The binder covers a largely hydrophobic surface on a Sporocytophaga beta-hydroxyacyl-(acyl-carrier-protein) dehydratase (FabA/FabZ), where helices and loops lie beside a strand with accessible backbone groups. All structures and binding effects described here come from computation, and none has been measured.

Target sequence: MLQEKNFYKVQAVEPVTEGSLKVRVELNEKHKIFEGHFPGNPVVPGVCMVQMIKEMLSSVLEKELTLVTGDNLKFMNIVNPEVNKFLDFDINYKQLEDSVIKVNNTIFFEDKVFFKFSGTFK

Starting 68-residue minibinder: QNIKFNIIIMIITFLYFLKENGGEYGEELAKEYLKEVKKIIKEGFSPEEIMNVALKLQQKFLEKFLSQ

Computed backbone of the complex, before any changes:
Amino acid sequence: MLQEKNFYKVQAVEPVTEGSLKVRVELNEKHKIFEGHFPGNPVVPGVCMVQMIKEMLSSVLEKELTLVTGDNLKFMNIVNPEVNKFLDFDINYKQLEDSVIKVNNTIFFEDKVFFKFSGTFK
Amino acid sequence: QNIKFNIIIMIITFLYFLKENGGEYGEELAKEYLKEVKKIIKEGFSPEEIMNVALKLQQKFLEKFLSQ
Repeated sequence: MLQEKNFYKVQAVEPVTEGSLKVRVELNEKHKIFEGHFPGNPVVPGVCMVQMIKEMLSSVLEKELTLVTGDNLKFMNIVNPEVNKFLDFDINYKQLEDSVIKVNNTIFFEDKVFFKFSGTFK
Repeated sequence: QNIKFNIIIMIITFLYFLKENGGEYGEELAKEYLKEVKKIIKEGFSPEEIMNVALKLQQKFLEKFLSQ
């Protein structure tokens, strides 16, 4: 789990309504991952952004989740944790049949959008 | 956004992530990941199917990497 490895820290969680979740995180710009990704130019890996979404959903639903499908994934802007230390996650989810959870997520801060993801977990 | 561009970025950045952060183990994982992705590309899957499978593989390999 990235949170357990001190990759990020949850600052605030705001359940807006059922199936809607807003989370603010603080990234750890000094994390070992950024020494290699990339030396002198830290960038949050896309795989880590999807993992953070999964960890947030697992926490709120109190359920171990596994990625079933990644339906759409868009890199809008690069996240440099030295410049973009804080991120907001706008997570919309809906439980479908067979315990499948459909997710749409936007990662942003203020007026800048970094990443969009839609997919399913189980 | 161009789905092929997103696929290329996702794959390349993950390979560099594994190689630069994992030493010998990271290089082994990167080789295994690339081998699996090449199979999917050679089988002629659609760009959407390639993205889905590559992302699922990345999550699996990230978990292996983090368990180190």

Binder helix 1 reaches from target Phe75 to Ile33 and Phe38. Helix 3 lies along target Val47 to Lys54 and the strand from Leu67 to Leu73. The starting design is the first lead, and every substitution is in the binder.

## Candidate 1

Ile9→Phe/Glu48→Lys/Ser67→Ala leaves predicted affinity about the same. In helix 1, Phe9 meets target Phe75 just as isoleucine does, so the ring finds no new partner. Helix 3 positions 48 and 67 make no steady target contact before or after. The substitutions are not kept.

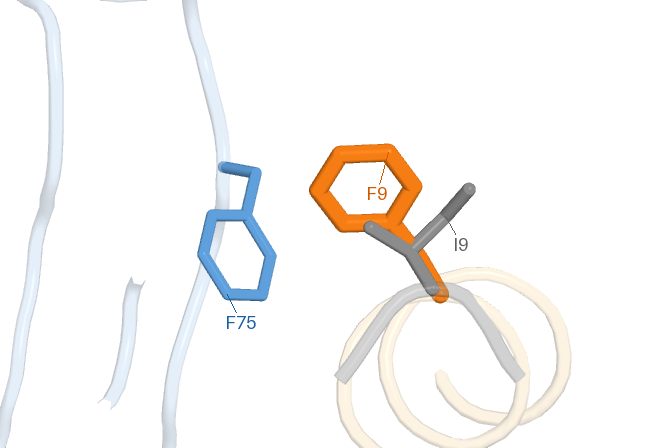
Ile9→Phe beside target Phe75, with the old side chain gray, the new one orange and the target blue. Dashes in these pictures mark polar contacts in a single prediction; only those that persist from model to model count as bonds in the text.

## Candidate 2

Asn6→Phe/Phe17→Tyr/Leu62→Ile is predicted to bind more weakly than the current lead. No reliable binding pose emerges, so any explanation rests on the lead's contacts. There, Asn6 hydrogen-bonds to the backbone of target Leu73, which a phenylalanine side chain cannot do. The other substitutions may disturb packing around target Pro45 and Val47.

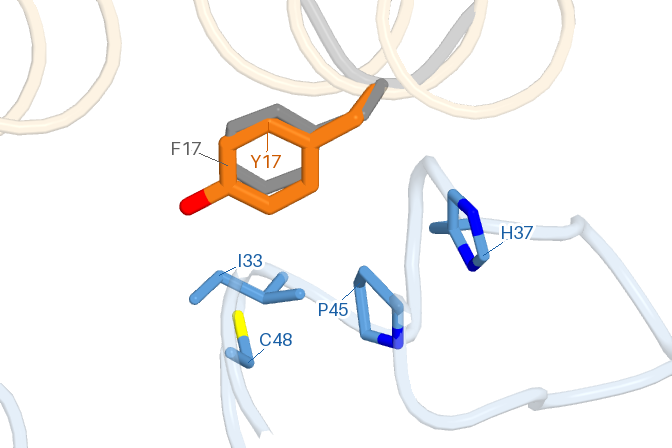
Phe17→Tyr laid onto the lead's pose, with target Ile33, His37, Pro45 and Cys48.

## Candidate 3

For Asn6→Asp/Ile9→Tyr/Tyr16→Ala, the predicted effect is neutral. The hydrogen bond from position 6 moves from the backbone of target Leu73 to that of Phe75. Tyr9 still meets Phe75, and even the small Ala16 reaches target Phe38. New hydrogen bonds to target His37 and Gly36 may be offset by rearranged packing along helix 3. The lead stays.

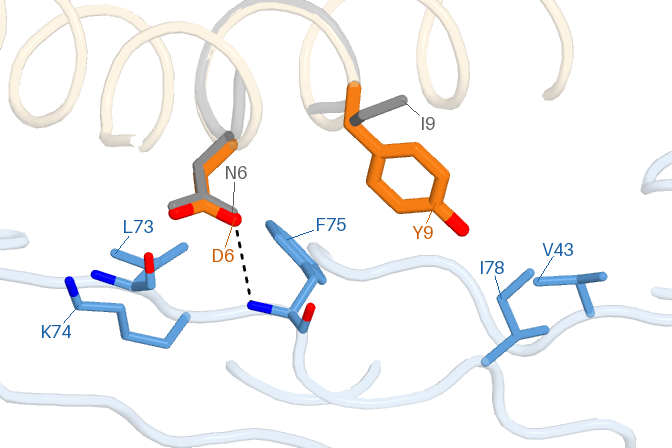
Asn6→Asp and Ile9→Tyr near target Leu73, Lys74 and Phe75.

## Candidate 4

With Met10→Ile/Leu62→Ile/Glu63→Leu, predicted affinity is lower, and the binder's placement becomes uncertain. Leucine cannot keep the salt bridge from Glu63 to target Lys54. Beta-branched isoleucine may also suit the helices less well, both at position 62 and where Met10 grazes target Leu73 and Phe75.

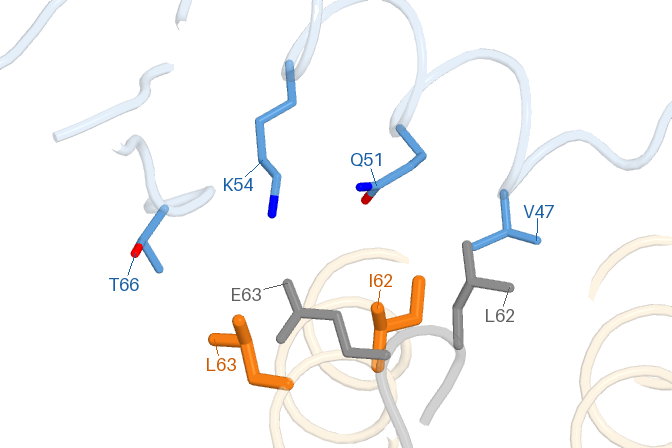
Leu62→Ile and Glu63→Leu near target Val47, Gln51 and Lys54.

## Candidate 5

Gln1→Asn/Phe14→Leu/Phe17→Tyr has a negative predicted effect and yields no dependable complex. In the current lead, Gln1 touches target Lys74, Phe14 covers Val47, and Phe17 sits against Ile33, His37 and Pro45. Removing one ring and adding a hydroxyl to the other may loosen this hydrophobic face of helix 1.

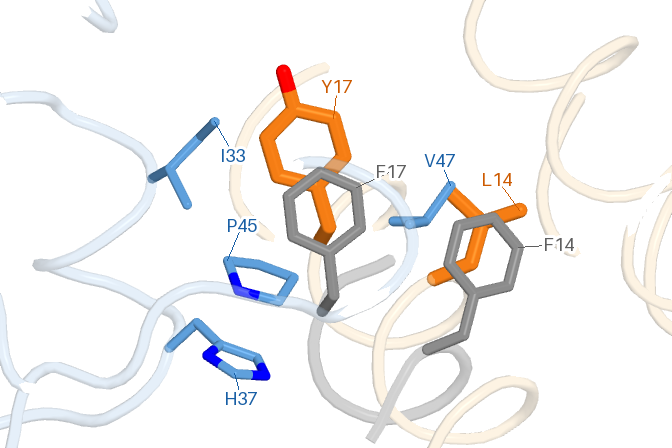
Phe14→Leu and Phe17→Tyr with target Ile33, His37, Pro45 and Val47.

## Candidate 6

Glu20→Lys/Met51→Phe/Gln59→Glu lowers predicted affinity, leaving the pose unresolved. The lead's Gln59 hydrogen-bonds to the backbone of target Val47 and lies against Val50 and Leu67. Glutamate loses the amide donor and brings charge into nonpolar surroundings, a plausible cost. The rigid ring near target Leu73 or the charge reversal near Gly36 could also matter.

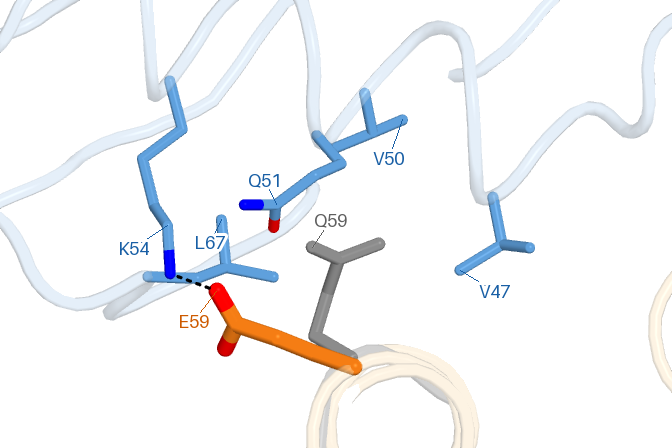
Gln59→Glu among target Val47, Val50, Gln51, Lys54 and Leu67.

## Candidate 7

Weaker binding is predicted for Met10→Ile/Glu20→Tyr/Leu55→Tyr. In the current lead, Leu55 of helix 3 nestles among target Leu67, Gly70, Leu73 and Phe117. Tyrosine may be too large and polar for that site, though the modelled complex is too uncertain to separate this from the helix 1 changes.

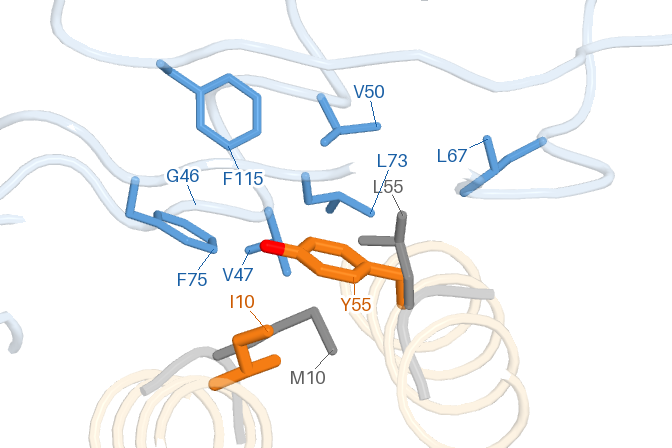
Leu55→Tyr and Met10→Ile with target Val47, Val50, Leu67, Leu73 and Phe75.

## Candidate 8

The predicted effect of Phe17→Tyr/Met51→Gln/Leu62→Ile is negative, with no settled pose. Glutamine puts a polar amide where Met51 covers target Leu73. Tyr17 and Ile62 each recur in several unfavorable candidates, which makes them suspect, but neither is tested alone.

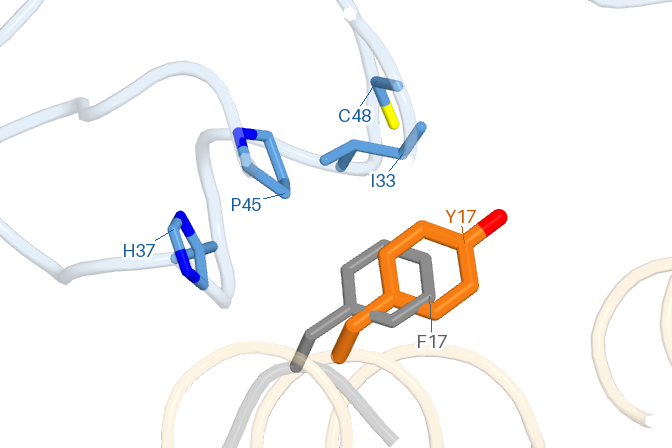
Phe17→Tyr beside target Ile33, His37, Pro45 and Cys48.

## Candidate 9

Phe17→Gly/Glu20→Asp/Leu62→Tyr is predicted to bind more weakly and cannot be placed reliably. Glycine removes the ring facing target Ile33 and Pro45, and both glycine and aspartate tend to destabilize helices. Tyr62 may also crowd target Val47 and Gln51, where leucine fits.

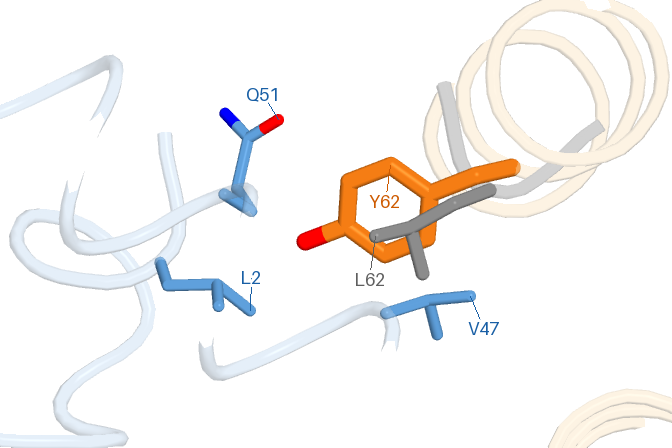
Leu62→Tyr near target Leu2, Val47 and Gln51.

## Candidate 10

Predicted affinity is lower for Glu20→Lys/Ile41→Phe/Lys56→Leu, and its docking is unclear. The lead's Glu20 touches target Gly36, while Lys56 lies along Leu67 and hydrogen-bonds to the Val68 backbone. Ile41, in helix 2, has no steady target contact, so a ring there might disturb the binder's own fold. The contacts do not single out a cause.

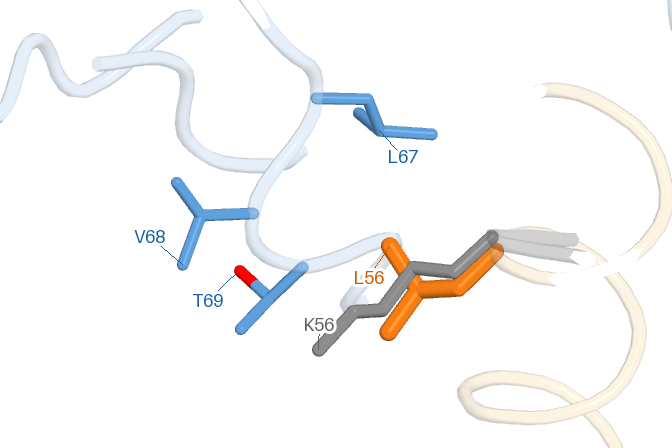
Lys56→Leu beside target Leu67, Val68 and Thr69.

## Candidate 11

Asn21→Pro/Gln58→Arg/Gln59→Tyr gives a negative predicted effect and an ill-defined complex. Proline may reshape the binder loop touching target Ile33 and Gly36. In helix 3, two bulkier side chains arrive near target Val47, probably disrupting the fit of position 59.

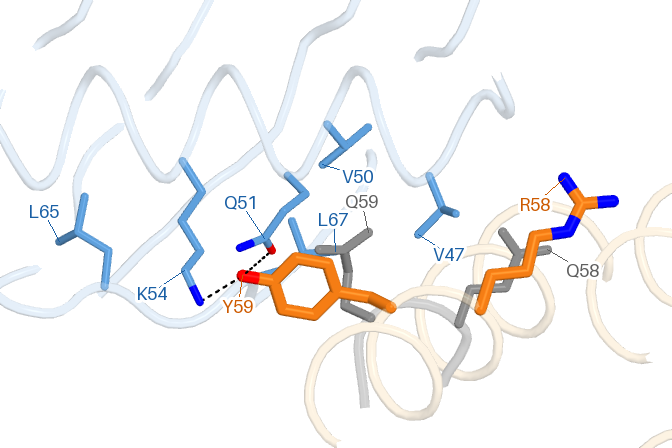
Gln58→Arg and Gln59→Tyr near target Val47, Val50, Gln51 and Leu67.

## Candidate 12

Phe17→Trp/Lys56→Leu is predicted to bind far more tightly and becomes the current lead. Where Phe17 meets target Ile33, His37 and Pro45, tryptophan keeps Pro45 and reaches Cys48. Binder Phe14 also gains Pro45, and Asn6 settles against target Leu73 and Lys74. Leu56 retains target Leu67 but gives up Val68 and its hydrogen bond, and contacts with target Gly36 and Phe117 lapse.

The larger indole plausibly fills its hydrophobic site better. Leu56 also occurs in candidate 10, which hints at Trp17 as the driver without isolating it.

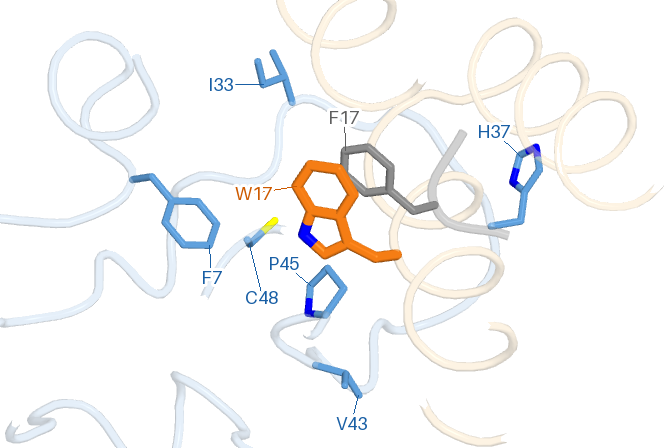
Phe17→Trp among target Phe7, Ile33, His37, Val43, Pro45 and Cys48.

## Candidate 13

With Gln58→Leu/Gln59→Trp, predicted affinity is far lower, and no trustworthy pose remains. In the current lead, Gln58 rests on target Val47 and Gln59 now hydrogen-bonds to Gln51. Tryptophan probably sacrifices that bond and crowds the interface. Glutamate, tyrosine and tryptophan at position 59 all accompany losses, suggesting a preference for a slim, neutral amide.

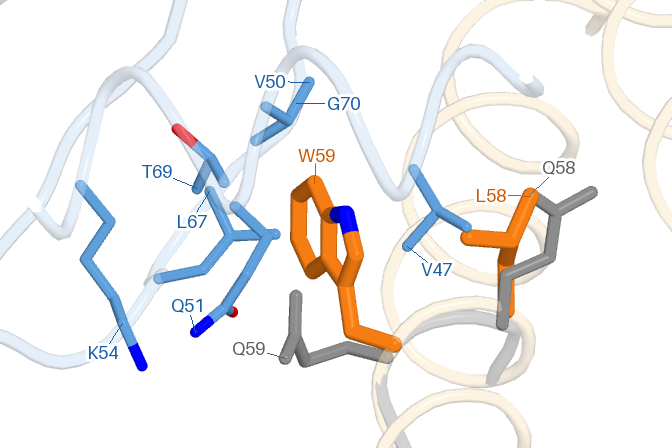
Gln58→Leu and Gln59→Trp laid onto the lead's pose, near target Val47, Val50, Gln51 and Leu67.

## Candidate 14

Tyr16→Thr/Gly23→Lys has a strongly negative predicted effect, with the binding mode in doubt. The lead's Tyr16 touches target Asn41 and Val43 and hydrogen-bonds to the Asn41 backbone, probably beyond threonine's reach. Yet candidate 3 tolerates alanine here in the starting background, so size may not be the explanation. Threonine may weaken helix 1, or the binder loop may need the flexibility of Gly23, which has no steady target partner.

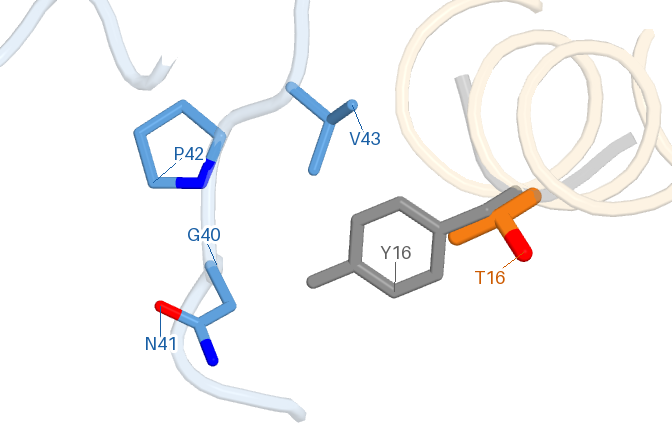
Tyr16→Thr laid onto the lead's pose, beside target Gly40, Asn41, Pro42 and Val43.

## Candidate 15

For Glu48→Lys/Gln58→Glu/Phe61→Tyr, predicted affinity is higher, and all three helix 3 substitutions carry forward. Glu58 rests on target Val47 as glutamine does, positions 48 and 61 still lack steady contacts, and Tyr16 loses its hold on target Asn41. These contacts do not explain the gain. Altered charge distribution or binder stability might.

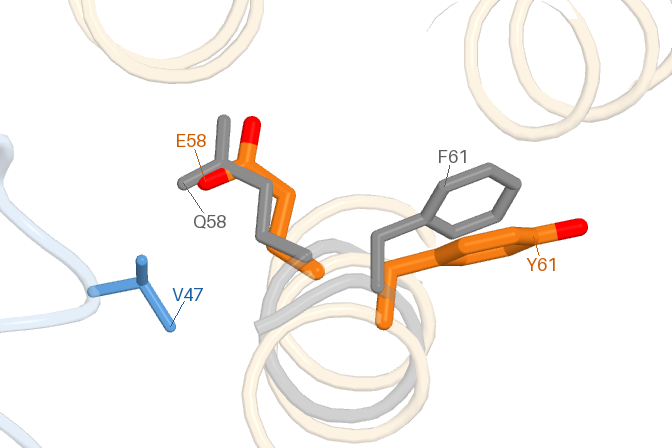
Gln58→Glu and Phe61→Tyr with target Val47.

## Candidate 16

Glu20→Lys/Glu28→Arg/Val53→Lys has a positive predicted effect and is kept. Lys20 lies against target Phe38 as glutamate does, and a cation on a long aliphatic chain may suit that ring better. However, Lys20 also appears in candidates 6 and 10, so it is no guarantee of improvement. Positions 28 (helix 2) and 53 (helix 3) have no steady target contact either way. Binder Thr13 loses target Pro45 and Trp17 loses Phe7, so the benefit may come from charge or helix stability.

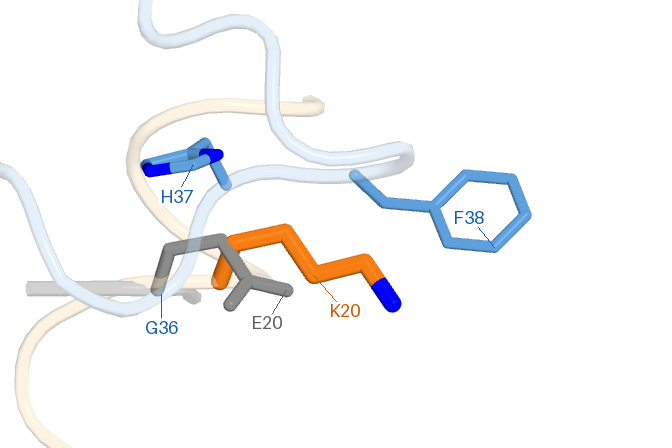
Glu20→Lys near target Gly36, His37 and Phe38.

## Final design

Candidate 16 is the best overall and is predicted to bind far more tightly than the start. It combines the substitutions of candidates 12, 15 and 16.

Final sequence: QNIKFNIIIMIITFLYWLKKNGGEYGERLAKEYLKEVKKIIKEGFSPKEIMNKALLLEQKYLEKFLSQ

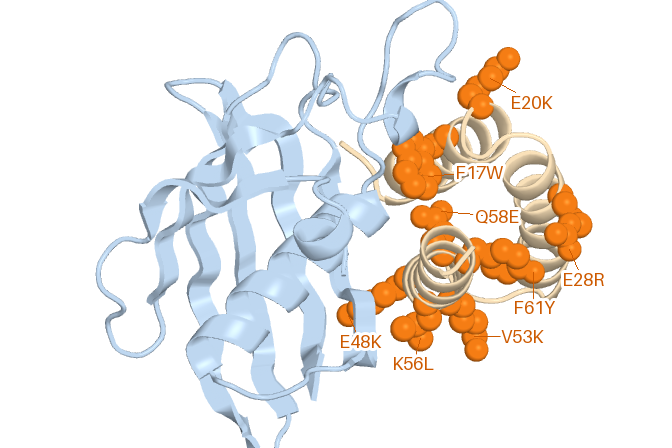
The final complex, with the target pale blue, the binder pale orange and substituted side chains as orange spheres.

The predictions favor two hydrophobic helical faces supported by neutral hydrogen bonds. On helix 1, they favor tryptophan at 17 against target Ile33, Pro45 and Cys48, with Phe14 over Pro45 and Val47. On helix 3, Met51, Leu55, Leu56 and Leu62 supply nonpolar side chains for the patch spanning target Val47, Val50, Leu67 and Leu73. Amides at binder positions 6, 52 and 59 bond to the target's Phe75 backbone, Gly70 backbone and Gln51, respectively.

The predictions disfavor designs with tyrosine or glycine at 17, charge or rings at 59, tyrosine at 55, isoleucine or tyrosine at 62, or Thr16 paired with Lys23. Because every candidate combines substitutions, these preferences remain inferences.